# Designing a minibinder for a LytTR family domain

An arginine stands out among the oily side chains of one helix in a LytTR family DNA-binding domain-containing protein from *Lactobacillus delbrueckii*. That helix and the tail beyond it form the site for our 93-residue minibinder. Every structure and outcome here comes from a prediction model, with no binding measured.

The target: MGDQSCIYTADQKVISSEPLKYWEKQLDSALFGRVSRQYIVAYQHISDLKHNQLYLAGLKQPIQLPRRQVKAVEAAWLDYLRFYAQPL

The starting binder: NLIDKIAKVDLSLSAKVALYKFLGNNREIFEEIPPEEYKEAFKKLVDDPKFKEKAAELIKEIEDARDELAKKPGSDSIVKDLDEKLKVIKALQ

Predicted complex (target, then binder):
């Protein structure tokens, strides 16, 4: 049970009373991804993925990914970049 | 499809990120417009102030990725296609 959920954007962390499972179903999976039990991130705002640290634009501290999630997040981010990224 | 060909090559994450941003961000041009029309199609994009601000960094990242790709066996046709596209962008700066 998640009493609060956290959605990361370039601007800031968004806190909601709905659990992450709810938001995972509502958000477009091509644009947003659940990266851990605690976080959904917008692929648009990923700046780097290094080892198991996910860096977001505008955040000083990276999100540490579970090791088993790293390849899945990498693949989803690459798919976002192939199909949905917009010009600067 | 150039992106699909690149996806099969064993490249670093940073190289794939740079190439996919370049090709994916401009897929409407690269996939739907003949190459002889690229110059005019990209002129509208290059005149965008946001693109000009970041263009030099983006071009360097693509060139680094291209150099990594060129070291891989069987990459000649992929690199040639990528170089044609990159040449157009570089000519518009």
């Amino acid at each position: 049970m998640g009493d609060q959920s956290c959605i990361y954007t370039a601007d800031q962390k968004v806190i909601s009373s709905e659990p992450l499972k709810y938001w995972e179903k509502q958000l477009d999976s091509a644009l947003f991804g659940r990266v851990s039990r605690q976080y959904i991130v917008a692929y648009q705002h990923i700046s780097d993925l290094k080892h198991n640290q996910l860096y977001l634009a505008g955040l000083k501290q990276p999100i540490q990914l579970p090791r088993r999630q790293v390849k899945a997040v990498e693949a989803a981010w690459l798919d976002y970049l192939r199909f949905y990224a917009q010009p600067l | 499809n150039l992106i699909d060909k690149i996806a099969k090559v064993d490249l670093s994450l940073s190289a794939k990120v740079a190439l996919y941003k370049f090709l994916g961000n401009n897929r409407e041009i690269f996939e739907e417009i003949p190459p002889e029309e690229y110059k005019e199609a990209f002129k509208k994009l290059v005149d965008d102030p946001k693109f000009k601000e970041k263009a030099a960094e983006l071009i360097k990242e693509i060139e680094d990725a291209r150099d990594e790709l060129a070291k891989k066996p069987g990459s000649d046709s992929i690199v040639k296609d990528l170089d044609e596209k990159l040449k157009v962008i570089k000519a518009l700066q």

The arginine is the target's R82, which shares its helix with E74, W77, L78, L81, F83 and Y84. The tail runs A85, Q86, P87, L88. The binder lays its second helix along this site, while its first helix reaches R82.

In each round, a script mutates the best design so far, called the parent sequence. Mutations always refer to the binder.

## 1. What does Y20V+N25Q do?

The binder's Y20 lies across the target's L78, L81 and R82, while N25 touches A85 through P87 and hydrogen-bonds to the Q86 backbone. The pair is predicted to be damaging. V20 no longer reaches L78, and Q25 touches Q86 and L88 without the hydrogen bond. Either loss could be responsible.

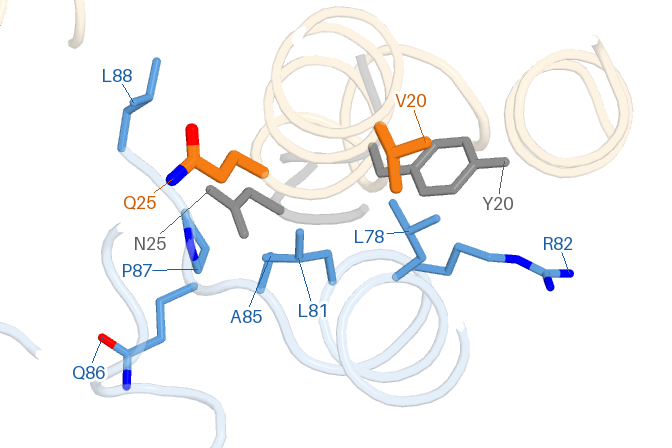
Y20V+N25Q near the target's L78, L81, R82 and Q86, with old side chains gray, new ones orange and target residues blue. In every panel, a dashed line is a polar contact in that particular model; the discussion ignores those that don't recur across predictions.

## 2. How does I3Y+L13V+N25Y fare?

I3 rests against the target's R82, L13 against E74 and L78, and N25 against the tail. This combination is predicted to be damaging. The model cannot place the binder reliably, leaving no contacts to show which mutation is at fault.

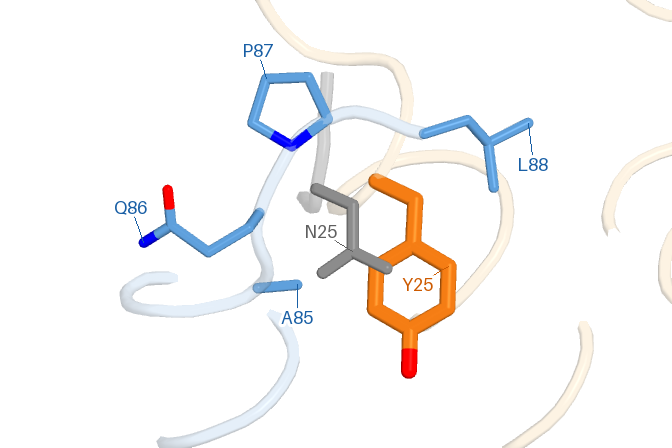
N25Y beside the target's A85, Q86, P87 and L88.

## 3. What about K21M+G24Y+K50R?

K21 contacts the target's L81, G24 grazes L81, R82 and A85, and K50, in the fourth helix, meets L88. Together the mutations are predicted to be severely damaging. No dependable pose emerges. A ring in place of glycine might crowd the target helix, but it is not tested alone.

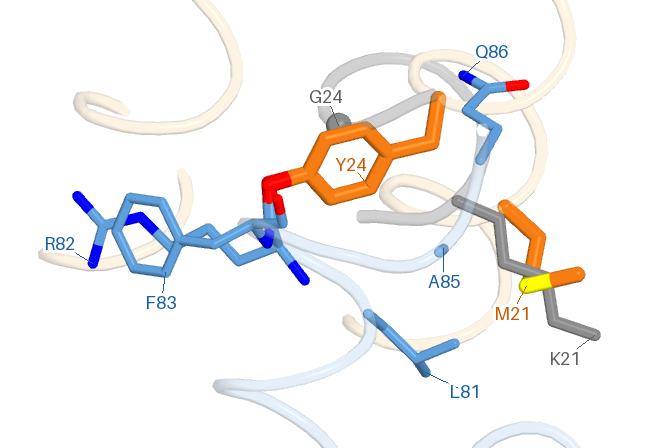
G24Y and K21M near the target's L81, R82 and A85.

## 4. What comes of E32K+L45R?

E32 sits in a loop without lasting target contact, and L45, in the third helix, leans on the target's P87. The pair is predicted to be advantageous and enters the parent sequence. K32 stays clear of the target and R45 only brushes P87. Elsewhere, the binder's A7 meets R82 and N25 loses its bond to Q86. These contacts do not readily explain the gain.

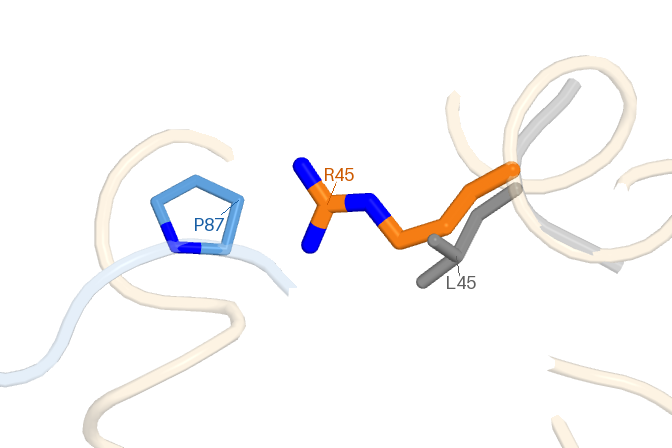
L45R near the target's P87, with the old binder overlaid on the new pose.

## 5. How does G24R+E31L play out?

G24 lightly touches the target's L81 and A85, while the loop residue E31 has no regular partner on the target. The result is predicted to be highly damaging. With the binder's placement uncertain, neither the new charge nor the oilier loop can be singled out.

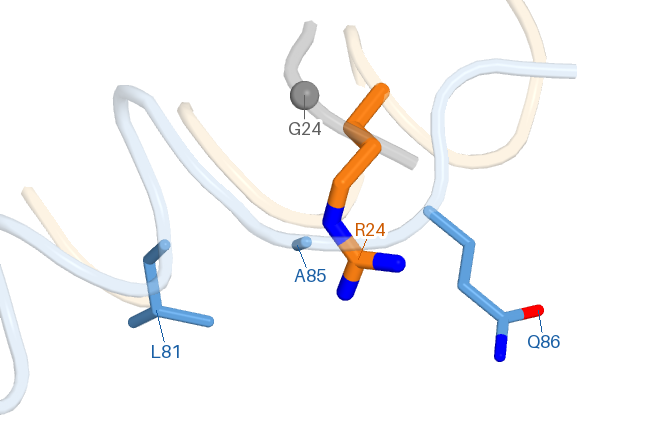
G24R beside the target's L81, A85 and Q86.

## 6. What does G24I+R27W change?

G24 skims the target helix, and R27 touches the target's F83 while hydrogen-bonding to the R82 backbone. The exchange is predicted to be damaging. I24 settles against L81 and A85, and W27 against P87. The binder's L13 gains L49 and W77, but K21 leaves L81. The added nonpolar contact may not repay the losses, which include R27's hydrogen bond.

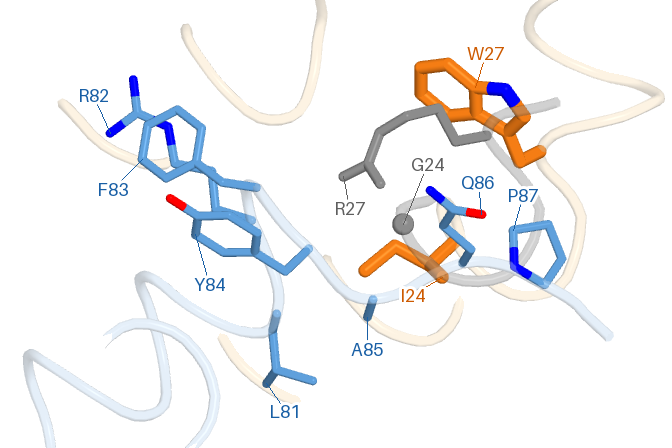
G24I and R27W along the target's L81 to P87.

## 7. What follows from L13I+R45F?

L13 lies against the target's E74 and L78, and R45 just reaches P87. These mutations are predicted to be strongly damaging. The model finds no trustworthy arrangement. Isoleucine branches closer to the backbone than leucine and may fit less well, though R45F could equally be the cause.

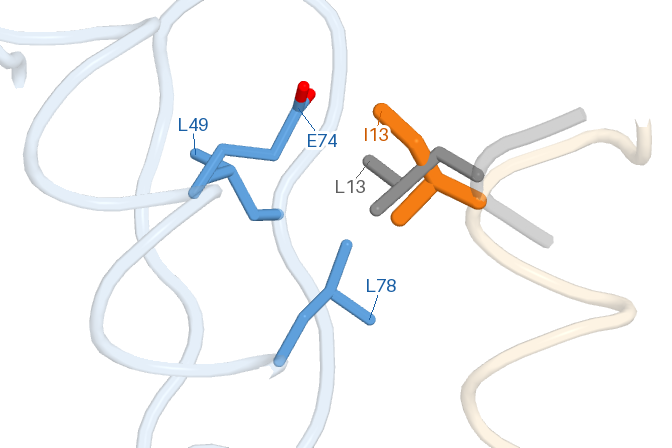
L13I near the target's L49, E74 and L78.

## 8. And L13I+Y20S+G24M?

All lie in the second helix, with L13 on the target's E74 and L78, Y20 spanning L78, L81 and R82, and G24 skirting L81 and A85. The trio is predicted to be severely damaging. Its pose is unresolved. Serine offers little of tyrosine's packing surface, one plausible contributor.

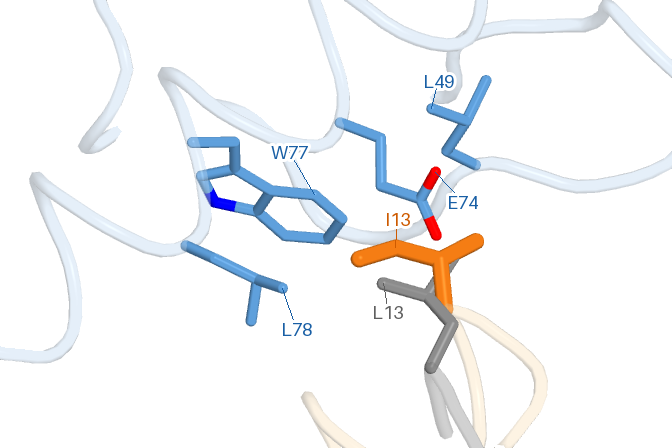
L13I among the target's L49, E74, W77 and L78.

## 9. What happens with L13I+K21H+G24Y?

Y20 stays put, and the mutations fall on L13, by the target's E74 and L78, and on K21 and G24, by L81. This set is predicted to be very damaging. Again the binder has no reliable placement. L13I is a recurring suspect, but it always comes with other mutations.

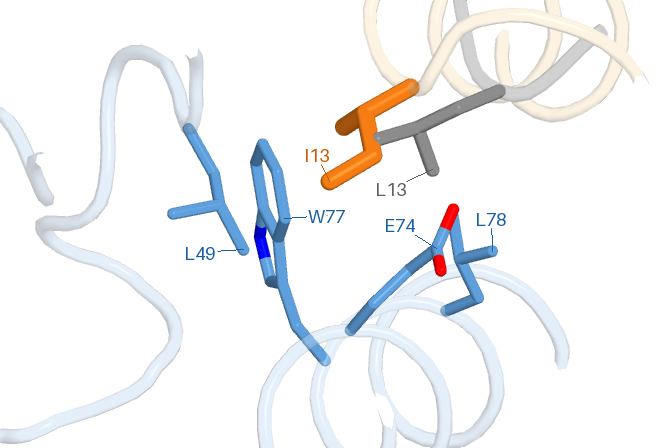
L13I facing the target's E74 and L78, with L49 and W77 nearby.

## 10. What does E28V do alone?

E28, in the second helix, makes only glancing contact with the target's P87. Valine here is predicted to be damaging. It holds no contact, and the binder shifts. The binder's N1 and N25 hydrogen-bond to Q86 and Y84 respectively, and I3 meets A85, but K21 loses L81 and R27 loses its bond to R82. Valine's weak preference for helices may contribute.

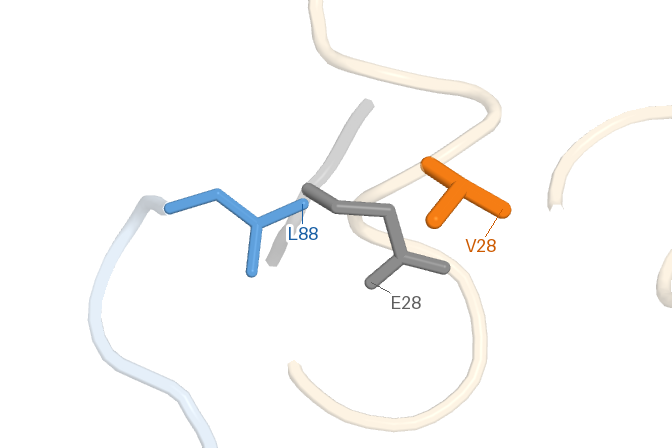
E28V near the target's L88, with the old binder overlaid on the new pose.

## 11. How does V17M+G24L turn out?

V17 nestles against the target's W77 and L81, and G24 sits at the edge of L81 and A85. Enlarging both is predicted to be highly damaging. No credible pose results. The extra bulk might hold the helices apart, though that is only an inference.

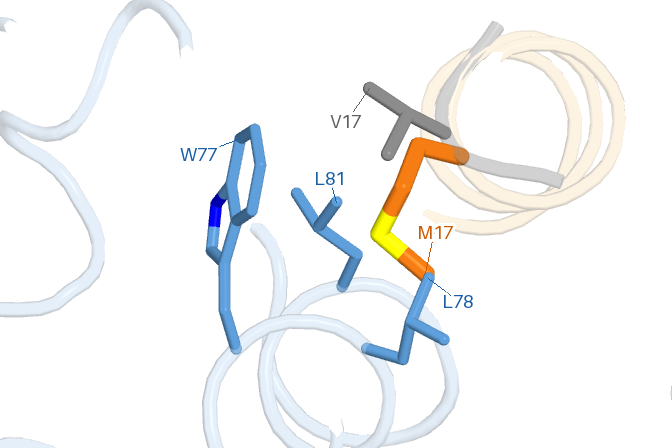
V17M by the target's W77, L78 and L81, with the variant overlaid on the earlier pose.

## 12. Does I33N matter?

I33 is a loop residue with no sustained target contact. Asparagine is predicted to be tolerated, and the parent sequence is kept. N33 also stays off the target, yet the pose moves. The binder's N1 bonds to Q86 and I3 meets A85 and Q86, while D4's salt bridge with R82, R27's bond to R82 and K21's contact with L81 disappear. Gains and losses may roughly cancel.

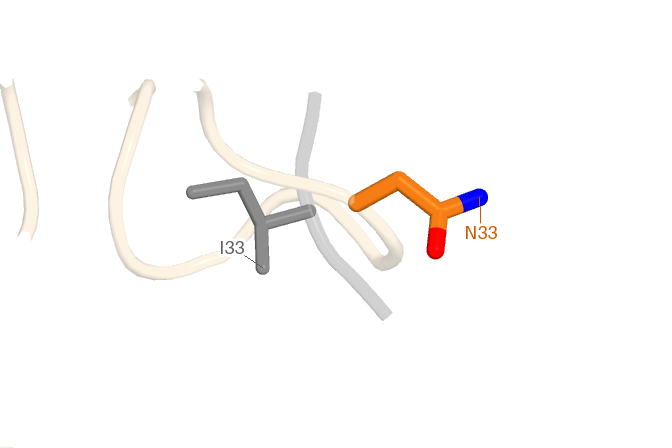
I33N, with the old binder overlaid on the new pose and no target residue close enough to draw.

## 13. What is the effect of K21M+G24A?

K21 lies against the target's L81, which G24 grazes along with A85. The pair is predicted to be tolerated, with no clear change, and is not carried forward. M21 keeps the L81 contact, A24 touches only lightly, and L13 picks up L49. Methionine can probably stand in for the oily stem of lysine.

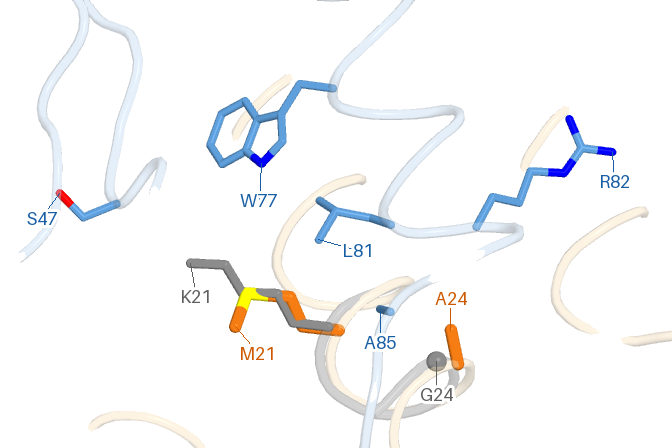
K21M and G24A near the target's W77, L81, R82 and A85.

## 14. Where does D4Y+K16S lead?

D4 forms a salt bridge with the target's R82, and K16 lies along L78. Replacing both is predicted to be severely damaging. The model cannot settle on a pose. Tyrosine lacks the charge to pair with arginine and serine is much shorter than lysine, so either could matter.

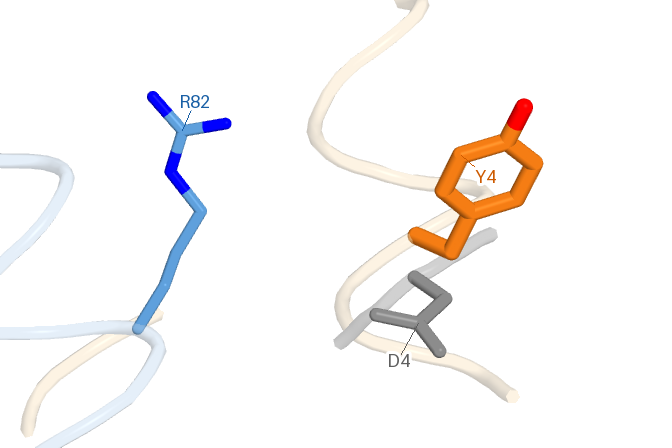
D4Y beside the target's R82.

## 15. What about G24Q alone?

With no side chain, G24 only skims the target's L81 and A85. Glutamine is predicted to be advantageous and joins the parent sequence. Q24 hydrogen-bonds to the backbone of L81 and R82, while R27 gives up its own bond to R82. The binder's N25 and R45 also gain bonds to the L88 backbone. Carbonyls at a helix's end often lack partners, and glutamine's amide probably helps cap them.

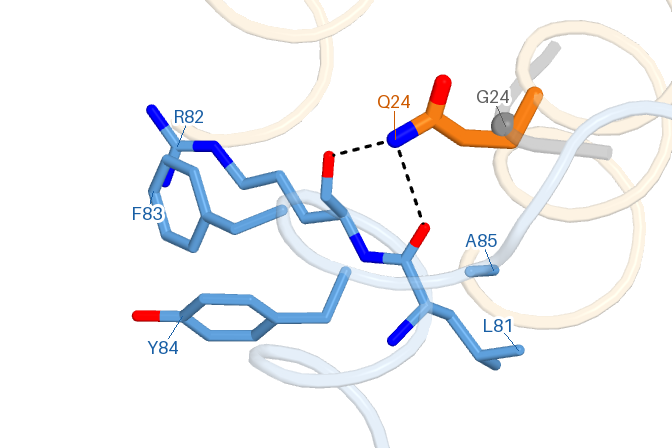
G24Q beside the target's L81 to A85.

## 16. How does Y20L+Q24R compare?

Y20 covers the target's L78, L81 and R82, and Q24 bonds to the backbone of L81 and R82. This pair is predicted to be strongly damaging. L20 retains only L81. R24 touches A85 and bonds to its backbone instead, and the hydrogen bonds to L88 vanish. Leucine seems too small here and arginine may overshoot the helix end, but their effects cannot be separated.

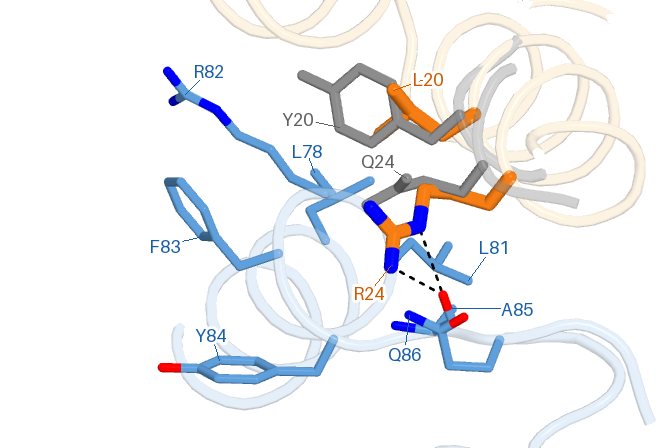
Y20L and Q24R near the target's L78, L81, R82 and A85.

## 17. What does N25Y+E28K+I33T bring?

N25 touches the target's L88 and shares a backbone-to-backbone hydrogen bond with it, E28 rests on P87, and I33 is away from the interface. The combination is predicted to be advantageous and becomes the parent sequence.

Y25 keeps that bond and lies against A85 and L88, K28 stays on P87, and T33 remains clear. The binder's Y38 now meets P87 and L88, while R45 trades its bond to L88 for packing. A snugger seat for the nonpolar tail may explain the gain, though no single mutation can claim it. N25Y also appeared in round 2, so context apparently matters.

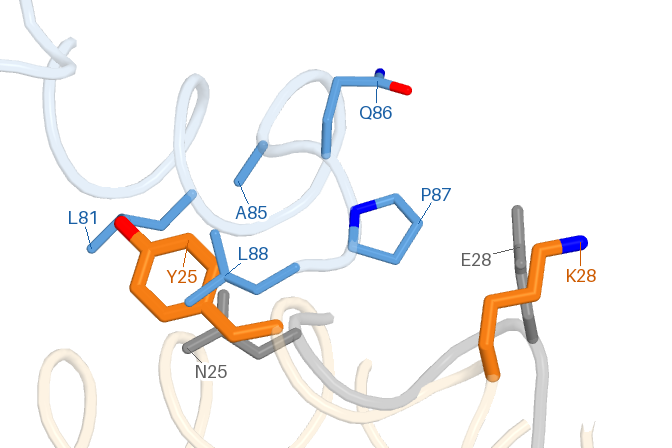
N25Y and E28K near the target's A85, P87 and L88.

## 18. What happens with R45G?

R45 lies against the target's L88. Removing its side chain is predicted to be damaging. G45 has no persistent contact, and the binder's Y38 loses P87. Arginine's long stem probably helps support the tail, and glycine may also loosen the third helix.

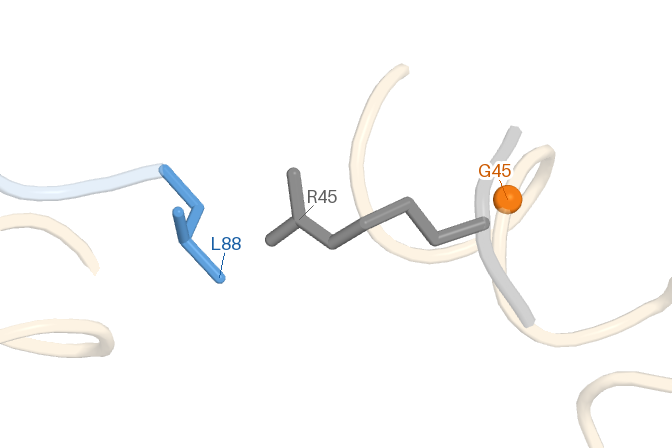
R45G near the target's L88.

## 19. How does Q24N+Y25N+R45K fare?

Q24 bonds to the backbone of the target's L81 and R82 and touches A85, Y25 holds A85 and L88, and R45 also meets L88. These smaller side chains are predicted to be highly damaging. N24 bonds only to L81, N25 merely brushes P87, and K45 loses contact. The binder's R27 loses its bond to the A85 backbone, and both R27 and Y38 leave P87. Shorter reach plausibly weakens the hold on both helix end and tail.

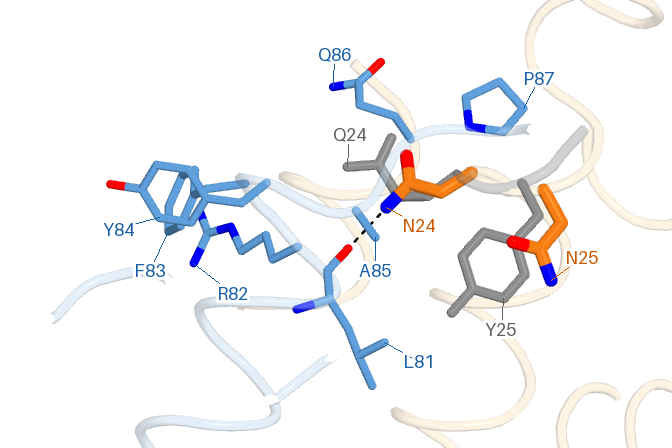
Q24N and Y25N along the target's L81 to P87.

## What this target wants

The best design comes from round 17 and carries G24Q+N25Y+E28K+E32K+I33T+L45R. It is predicted to be far better than the start, with a confidently modelled interface.

Its sequence: NLIDKIAKVDLSLSAKVALYKFLQYNRKIFEKTPPEEYKEAFKKRVDDPKFKEKAAELIKEIEDARDELAKKPGSDSIVKDLDEKLKVIKALQ

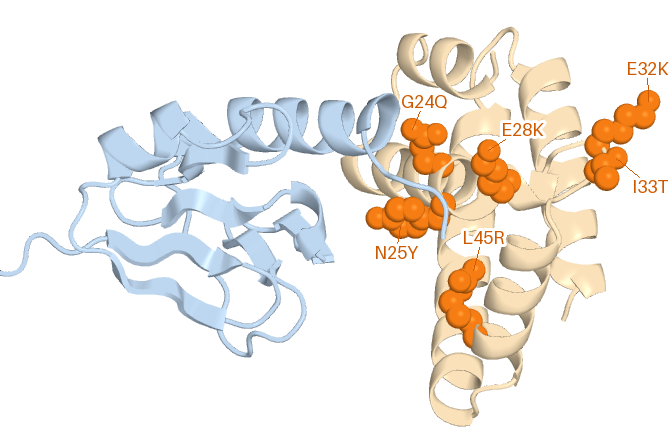
The final complex, with the target pale blue, the binder pale orange and side chains that differ from the start as orange spheres.

Along the target helix, the predictions favor nonpolar packing: the binder's L13 against L49, E74 and L78, V17 against W77 and L81, and a broad ring at position 20 across L78, L81 and R82. The stems of K16 and K21 flank these, with methionine apparently acceptable at 21. R82 pairs with the acidic D4 and rests against I3 and A7. These positions were only ever mutated in combination, if at all, so their individual weights are uncertain.

At the helix end, the predictions favor glutamine at 24, an amide long enough to reach the L81 and R82 backbone. For the tail, they favor rings and long side chains: Y25, Y38 and R45 around L88, K28 and Y38 on P87, and R27 bonding to the A85 backbone. G24Q and R45 have the most direct support, from single mutations.

The predictions argue against valine at 28 and glycine at 45. More tentatively, they discourage shrinking Y20, branched replacements for L13, and large nonpolar residues or arginine at 24.